A tryptophan, its broad ring presented on a β-strand near an arginine and two tyrosines, marks this site on the small ribosomal subunit protein bS6 from Thermodesulfobacteriota. The binder is a 112-residue nanobody. Every structure and outcome here is computed, and none is confirmed by experiment.

Target sequence: MRRYETIYILRPTMSENEITAVIENTNTILGTEGGQMISLDKWGVRTLAYEIKKETLGYYVYCDYACDPDNVIEMERRFRIDDSVMKYMTVKLEESIDEEGIVSARGEYEAAAIAAAKRAAEASDQEEDLDEDDTLDDDDVEND

Starting nanobody: EVQLVESGGGLVQAGGSLRLSCVASGITPGIIYMAWYRQPPGNERDWVATIKDGYISYADSVKGRFTVSRDNAKNTLYLQMNSLEPEDTATYYCWDYGGMIWGQGTLVTVSS

Folding the sequences together gives this model.
């Protein structure tokens, strides 16, 4: 399987239920024939760098996944005909990834989430050093 | 108008180092996540590294040799490249996920 990342932008006026439906359908397509999600991140409504289909805002979805190239072709076909998808882009991250690689990539996302939670917890403490250090990311967490 | 401008490329001997910069100009309200890609002569554009809110990931071929950083006050993405090999010869591109735009690229040539 190849590793890809896709970012897609949905219309900003969609309800939470409508957004969830598009995400779940997309994940189903990508999961075909043993495809696996590595990370999915809903970035939410953001101001666009330029107007798209008369909109200045968009709901961003990011996903990192491993699948057969045919799954990407079908997902992008669906995006092209779905009026709720304003723009999308897929980029290949790795030509080949196995199950060990997928587990490792998921672990990197988990380590990043732990580091972010530690920074949030430290920021709630009354220690003065937290105000000066905007770069607490990779030094706070040991990977397995 | 949003633009990405890479700089810092050049000719370097194998084992050497270079630091690339990517400066974002114009209005970039959706620039949260950025990446470096490279295109070797006659080949497809390959992923090098991505930086997303506190998360940095690297392609296996550059792990341990390349380091990404970002200066948010200057809207600048950096790529520190150490222990360069001839296989690192490519045009290096900056990518902005929010705007889905590429920079113009900066050429790096690593000689043996």
């Amino acid at each position: 399987m190849r590793r890809y990342e896709t970012i897609y932008i949905l219309r900003p006026t969609m309800s939470e239920n409508e957004i969830t439906a598009v995400i779940e359908n997309t994940n189903t397509i990508l999961g075909t024939e043993g495809g696996q999600m590595i990370s999915l991140d809903k970035w939410g409504v953001r101001t666009l760098a330029y107007e798209i289909k008369k909109e200045t805002l968009g709901y961003y979805v990011y996903c990192d996944y491993a699948c057969d190239p045919d799954n990407v072709i079908e997902m992008e076909r669906r995006f092209r005909i779905d009026d709720s998808v304003m723009k999308y882009m897929t980029v290949k991250l790795e030509e080949s990834i196995d199950e060990e690689g997928i587990v490792s990539a998921r672990g990197e996302y988990e380590a990043a989430a732990i580091a972010a939670a530690k920074r949030a917890a430290e920021a709630s403490d009354q220690e003065e050093d937290l105000d000066e250090d905007d770069t607490l990311d990779d030094d706070d967490v040991e990977n397995d | 108008e949003v633009q990405l401008v890479e700089s810092g490329g050049g000719l370097v001997q194998a084992g050497g180092s270079l630091r690339l910069s990517c400066v974002a100009s114009g209005i970039t309200p959706g620039i949260i996540y950025m990446a470096w890609y490279r295109q070797p002569p006659g080949n497809e554009r390959d992923w090098v590294a991505t930086i997303k809110d506190g998360y940095i990931s690297y392609a296996d071929s550059v792990k341990g040799r390349f380091t990404v950083s970002r200066d948010n006050a200057k809207n600048t993405l950096y790529l520190q490249m150490n222990s360069l090999e001839p296989e690192d010869t490519a045009t290096y591109y900056c990518w902005d996920y929010g705007g889905m735009i590429w920079g113009q690229g900066t050429l790096v040539t690593v000689s043996s």

Numbering runs sequentially along each chain, without an antibody scheme. Swapped residues always belong to the binder, and the partners they touch to the target. Each mutant is built on the current lead, initially the starting nanobody.

In CDR3, Gly98 makes a backbone hydrogen bond to target Tyr60. How does G98L stack up against the current lead on predicted binding?

Prediction: Far ahead, and it becomes the lead. Leu98 keeps the bond and rests against Trp43, Arg46 and Tyr60. Its hydrophobic side chain probably fills space that glycine leaves empty.

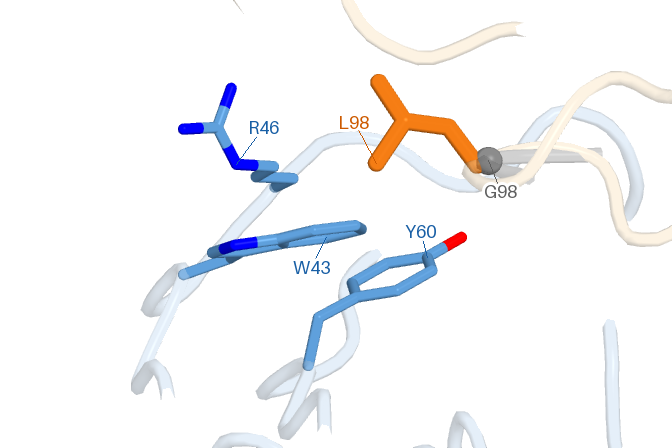
G98L beside target Trp43, Arg46 and Tyr60, with the old residue in gray, the new in orange and the target's in blue. These views use one predicted model apiece and draw its polar contacts as dashes; the text goes by what most predictions agree on, which may be fewer bonds.

Asp53 in CDR2 only grazes target Arg119. How would D53G change the interaction?

Prediction: It likely wouldn't, so the lead stays. Gly53 has no stable partner, while binder Ile27 meets target Ala49. The aspartate apparently contributes little.

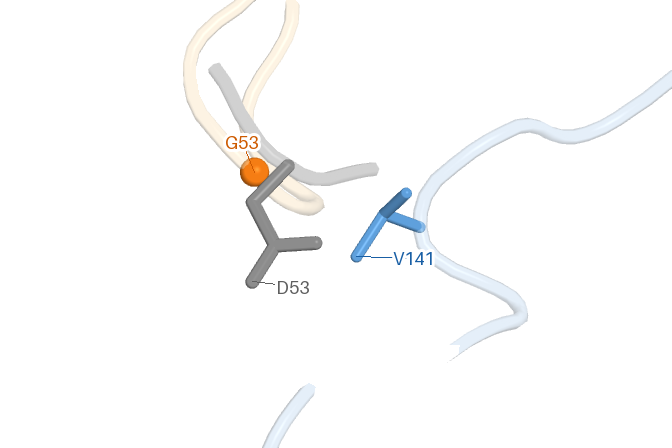
D53G, shown with target Val141.

Binder Tyr55 hydrogen-bonds to Glu108 and lies against Tyr109 and Ala112. Leu98 covers Trp43, Arg46 and Tyr60, and the Gly99 backbone bonds to Tyr50. Do Y55G, L98P and G99A together reduce predicted affinity?

Prediction: Yes, affinity seems to decrease. The nanobody shifts, Gly55 merely brushes Ala112, and Pro98 packs against Trp43 alone, although both backbone bonds survive. Lost packing at 55 and 98 may outweigh new contacts from binder Ile31 and Tyr33, but no swap is isolated.

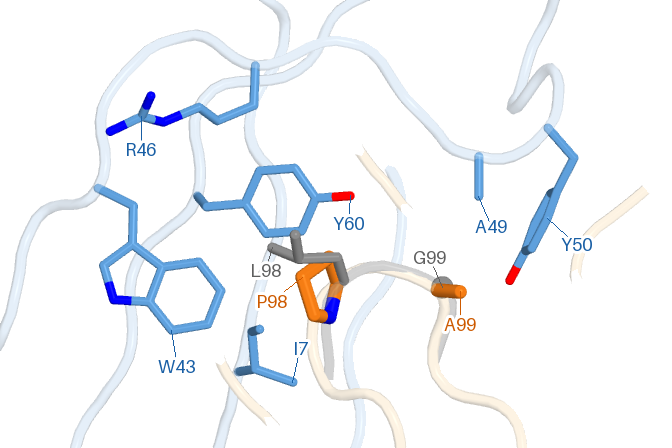
L98P and G99A among target Trp43, Arg46, Tyr50 and Tyr60.

Gly54 in CDR2 sits at the edge of target Arg119. How does G54N compare with the current lead?

Prediction: Roughly level, and it is not kept. Asn54 finds no lasting contact, which suggests that its amide has nothing useful within reach.

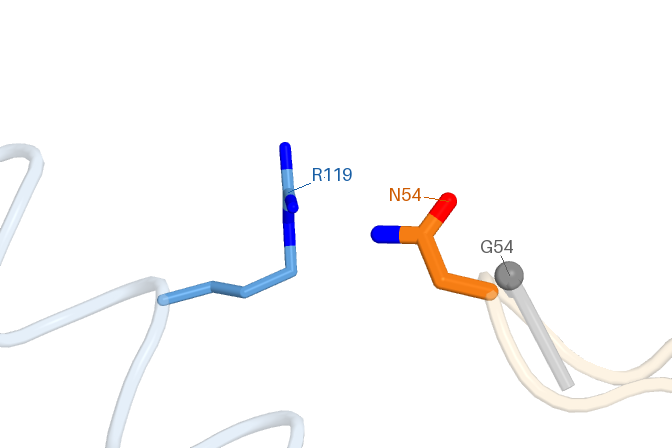
G54N, shown with target Arg119.

Tyr33 in CDR1 leans on target Trp43 and hydrogen-bonds to Arg46. Asp53 skims Arg119, and Tyr55 meets the helical residues Glu108, Tyr109 and Ala112. How would Y33Q, D53N and Y55D change the interaction?

Prediction: They would weaken it. The binder moves, leaving Gln33 and Asp55 in faint contact and Asn53 without a steady partner. Trading two aromatic rings for smaller polar groups probably gives up useful packing.

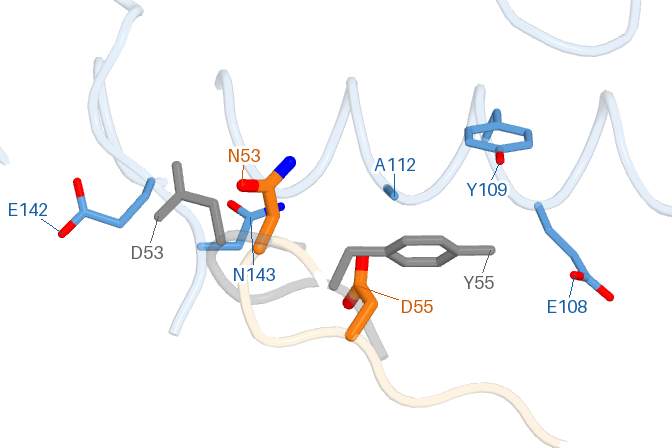
Y55D and D53N with target Glu108, Tyr109 and Ala112.

Lys52 in CDR2 lies along target Tyr62 and hydrogen-bonds to it and to Tyr109. Does K52I reduce predicted affinity?

Prediction: No, affinity seems steady, and the lead retains lysine. In an adjusted pose, Ile52 nestles against Trp43 and Tyr62. Hydrophobic contact may make up for the lost hydrogen bonds.

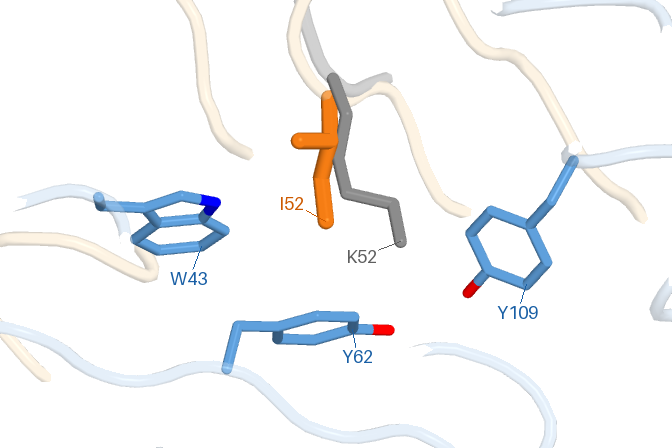
K52I with target Trp43, Tyr62 and Tyr109.

Binder Tyr33 touches Trp43 and bonds to Arg46. Where does Y33H stand against the current lead?

Prediction: About even, so tyrosine stays. His33 keeps the Trp43 contact without the Arg46 bond, and gains elsewhere include a hydrogen bond from binder Ser57 to target Glu108. A smaller aromatic ring seems sufficient here.

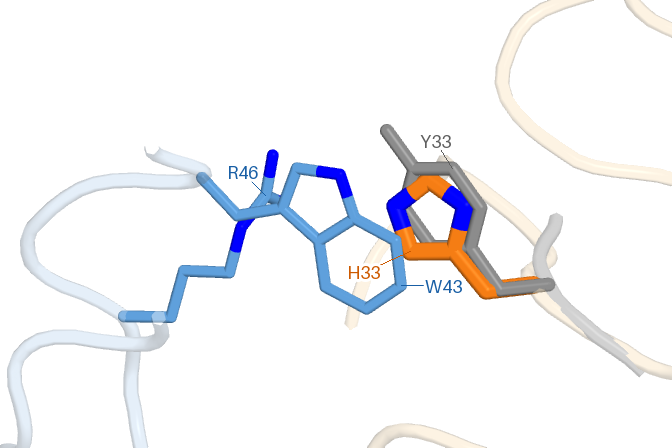
Y33H with target Trp43 and Arg46.

Binder Lys52 bonds to Tyr62 and Tyr109, Leu98 fills the patch around Trp43, and the Gly99 backbone holds Tyr50. What would K52N, L98I and G99R do to the interaction?

Prediction: They would weaken it greatly. No reliable placement of the binder emerges, so contacts cannot explain the loss or assign it to one swap.

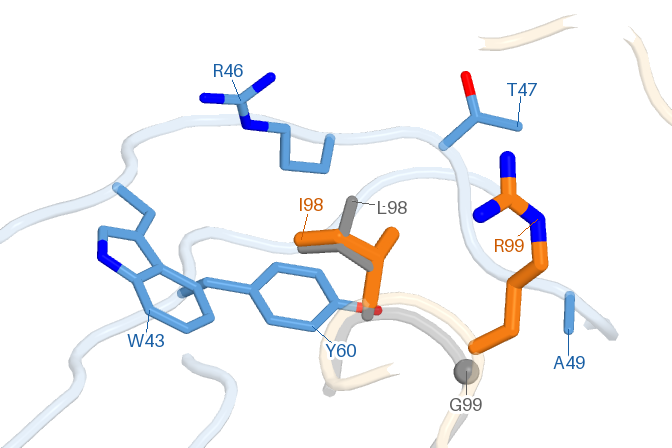
L98I and G99R with target Trp43, Arg46, Ala49 and Tyr60.

Met100 in CDR3 sits among target Ile7, Ile9, Lys87 and Tyr88, while Lys52 engages Tyr62 and Tyr109, and Leu98 spans Trp43, Arg46 and Tyr60. Do K52Y, L98W and M100Y lower predicted affinity?

Prediction: Yes, it seems to fall sharply. Tyr52 bonds to Asp41, and Tyr100 adds contacts with Met89, Tyr50 and the Tyr88 backbone. However, Trp98 lacks the packing against Tyr60, and binder Glu44 loses its salt bridge to target Lys92. The contacts do not readily explain so large a drop, though three bulky rings may be hard to accommodate together.

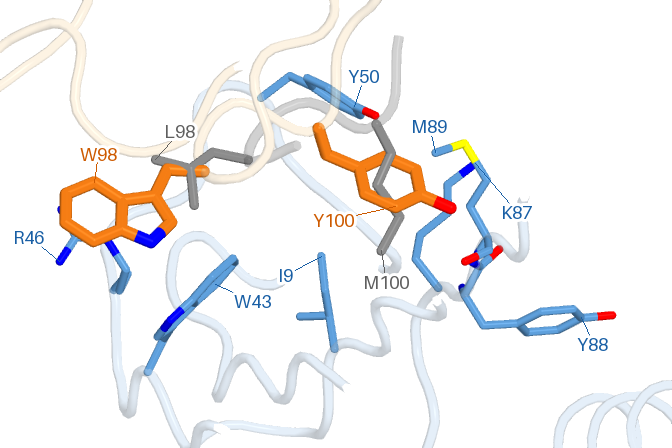
M100Y and L98W with target Trp43, Arg46, Tyr50, Tyr88 and Met89.

Binder Asp53 grazes Arg119, Leu98 covers the Trp43 patch, and Met100 occupies the patch around Ile7 and Ile9. How does a mutant with D53K, L98V and M100W stack up against the current lead?

Prediction: Far behind it. The pose changes and Lys53 just reaches Asp137. Trp100 adds Met89, but Val98 retains only its backbone bond. Valine may be too short to replace leucine, although the other swaps could share the cost.

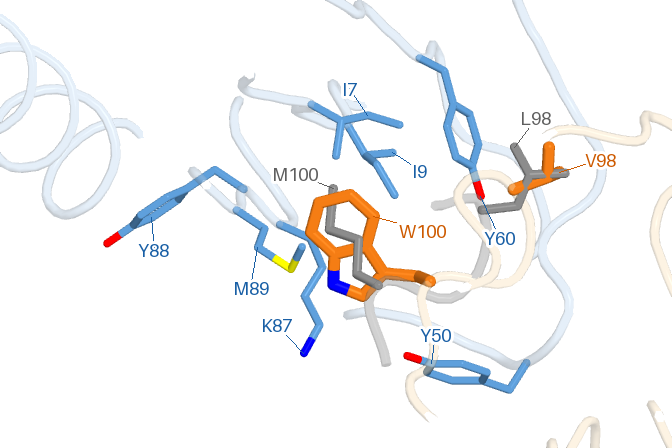
M100W and L98V with target Ile7, Ile9, Tyr60, Tyr88 and Met89.

Binder Tyr33 and Leu98 both contact Trp43 and Arg46, and Gly99 bonds to Tyr50. How would Y33I, L98P and G99S alter the interaction?

Prediction: They would weaken it severely. Ile33 still meets Trp43, but Pro98 and Ser99 offer only backbone bonds. As the binder shifts, its Lys52 leaves Tyr62 and Tyr109 for a salt bridge with Asp41. Thinner packing around Trp43 is a plausible contributor.

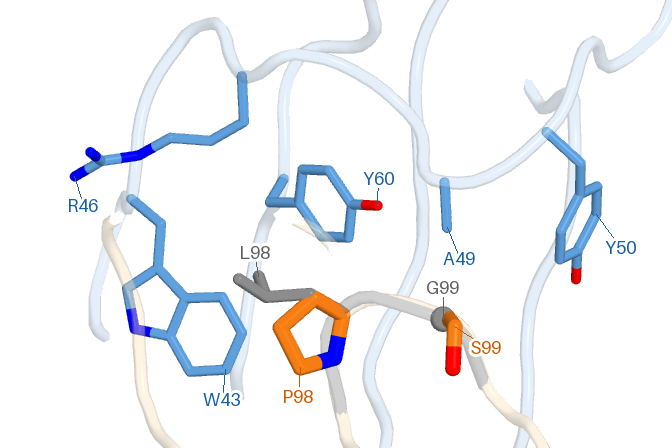
L98P and G99S with target Trp43, Arg46, Tyr50 and Tyr60.

Binder Lys52 bonds to Tyr62 and Tyr109, Asp53 brushes Arg119, and Leu98 rests on Trp43, Arg46 and Tyr60. Do K52Y, D53K and L98M reduce predicted affinity?

Prediction: Yes, it seems to drop steeply. Tyr52 bonds to Asp41 in place of the tyrosines, Lys53 makes only glancing contacts, and Met98 keeps the backbone bond to Tyr60 without packing against it. Reduced contact with these target tyrosines may account for the decline.

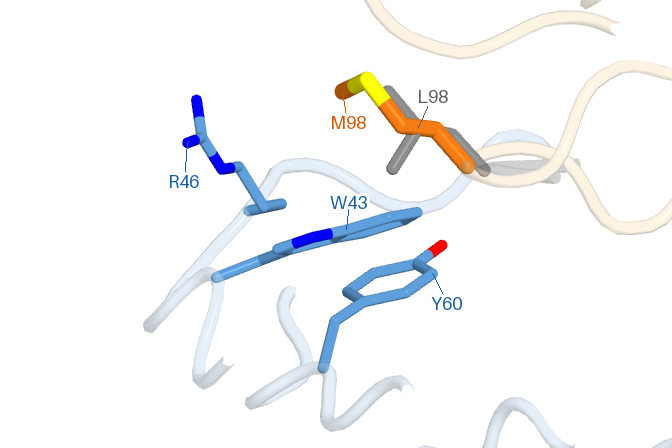
L98M with target Trp43, Arg46 and Tyr60.

Binder Tyr33 engages Trp43 and Arg46, Asp53 skims Arg119, and Tyr55 lies against the target helix. How do Y33R, D53H and Y55N together fare against the current lead?

Prediction: They fall far behind. Arg33 lies against Trp43 and Tyr62, while His53 and Asn55 hardly reach the target. In the altered pose, binder Lys52 loses Tyr62 and Leu98 stops packing against Tyr60. A positive charge near target Arg46 may add to the cost.

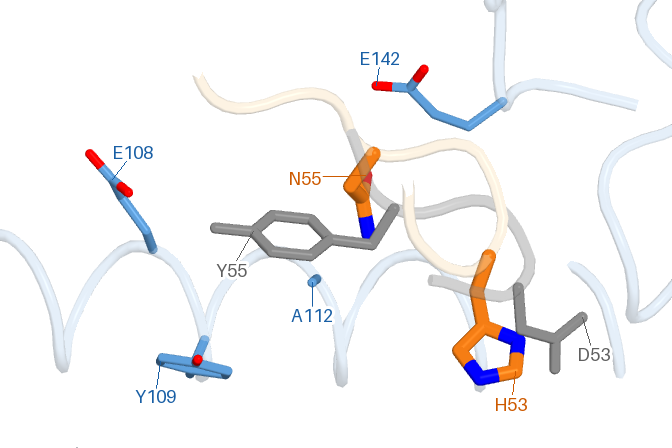
Y55N and D53H with target Glu108, Tyr109, Ala112 and Glu142.

Binder Tyr33 presents its ring to Trp43 and hydrogen-bonds to Arg46. How would Y33L alone change the interaction?

Prediction: It would weaken it. Leu33 touches Trp43 without bonding to Arg46, and binder Lys52 loses its hold on Tyr62. Since histidine gives up the Arg46 bond at no apparent cost, the likelier issue is the missing flat ring, which may also help position Lys52.

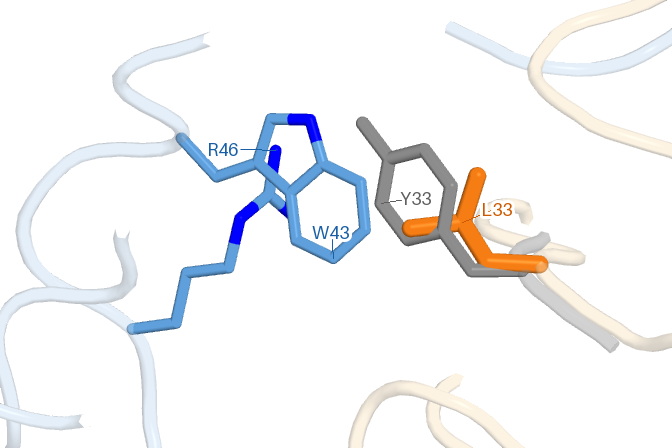
Y33L with target Trp43 and Arg46.

Tyr97 in CDR3 hydrogen-bonds to target Glu5 and presses against it, Trp43 and Tyr62. Gly99 bonds to Tyr50, and Met100 contacts Ile7, Ile9, Lys87 and Tyr88. Do Y97L, G99A and M100F reduce predicted affinity?

Prediction: No, affinity seems to increase, and this mutant becomes the lead. Leu97 turns to Ile7, Ala99 keeps the backbone bond, and Phe100 adds Met89 to methionine's partners. Better hydrophobic fit may outweigh the loss of Glu5 hydrogen bonds from binder Tyr97 and Tyr37, but no single swap can take the credit.

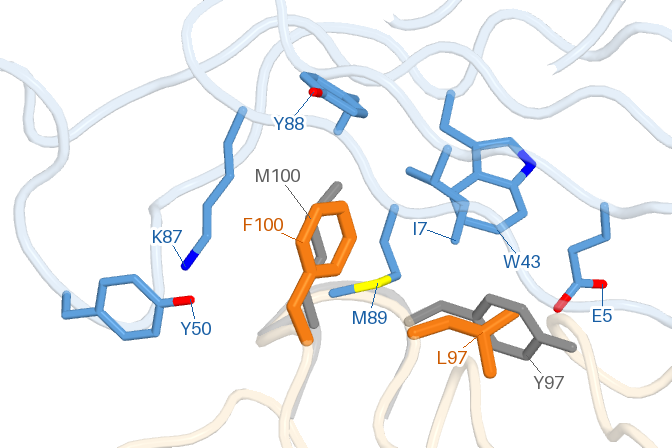
M100F and Y97L with target Glu5, Ile7, Trp43, Tyr88 and Met89.

In this lead, binder Tyr33 rests against both Trp43 and Arg46 and still bonds to the latter. How does Y33I stack up on predicted binding?

Prediction: Behind the current lead. Ile33 keeps only Trp43, and the binder shifts. As with leucine, a branched aliphatic side chain seems a poor substitute for a ring.

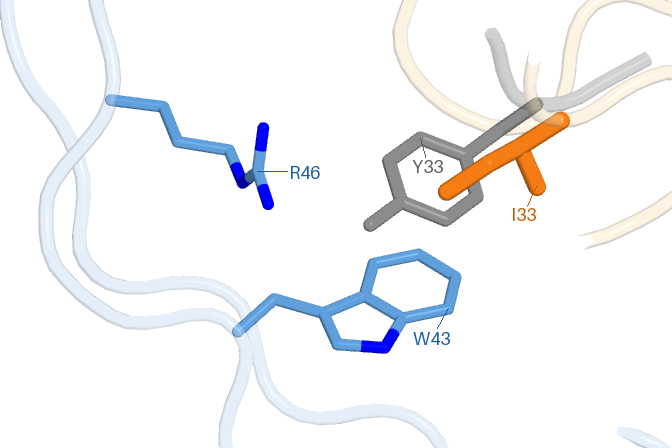
Y33I with target Trp43 and Arg46.

The best design overall carries Y97L, G98L, G99A and M100F. Its interface is modelled with confidence, and it is predicted to bind far better than the starting nanobody.

Final sequence: EVQLVESGGGLVQAGGSLRLSCVASGITPGIIYMAWYRQPPGNERDWVATIKDGYISYADSVKGRFTVSRDNAKNTLYLQMNSLEPEDTATYYCWDLLAFIWGQGTLVTVSS

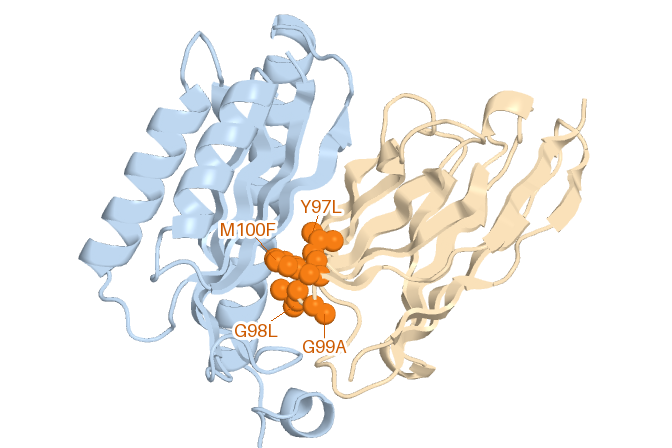
The final complex, with the target in pale blue, the binder in pale orange and the side chains that differ from the start as orange spheres.

Against this target, the predictions favor a hydrophobic CDR3 laid across the strands, with backbone hydrogen bonds to target Tyr60 and Tyr50. The clearest case is binder Leu98, against Trp43 and Tyr60. Leu97, Ala99 and Phe100 are favored as a set, covering the target surface around Ile7, Ile9 and Met89. Binder position 33 does best with a ring, either tyrosine or histidine, and position 52 accepts lysine or isoleucine against target Tyr62. In the framework, Tyr37 and Trp47 meet target Val91 and Leu93, while Glu44 and Lys63 form salt bridges with target Lys92 and Glu108, though no swap tests their importance.

The predictions disfavor leucine or isoleucine at binder position 33, and show no gain from the single swaps at 53 and 54. They also counsel against replacing Leu98 or Tyr55: every mutant that does so falls behind, although always with other swaps present. Extra bulk is no sure gain either, since mutants with larger rings can add contacts and still lose predicted affinity.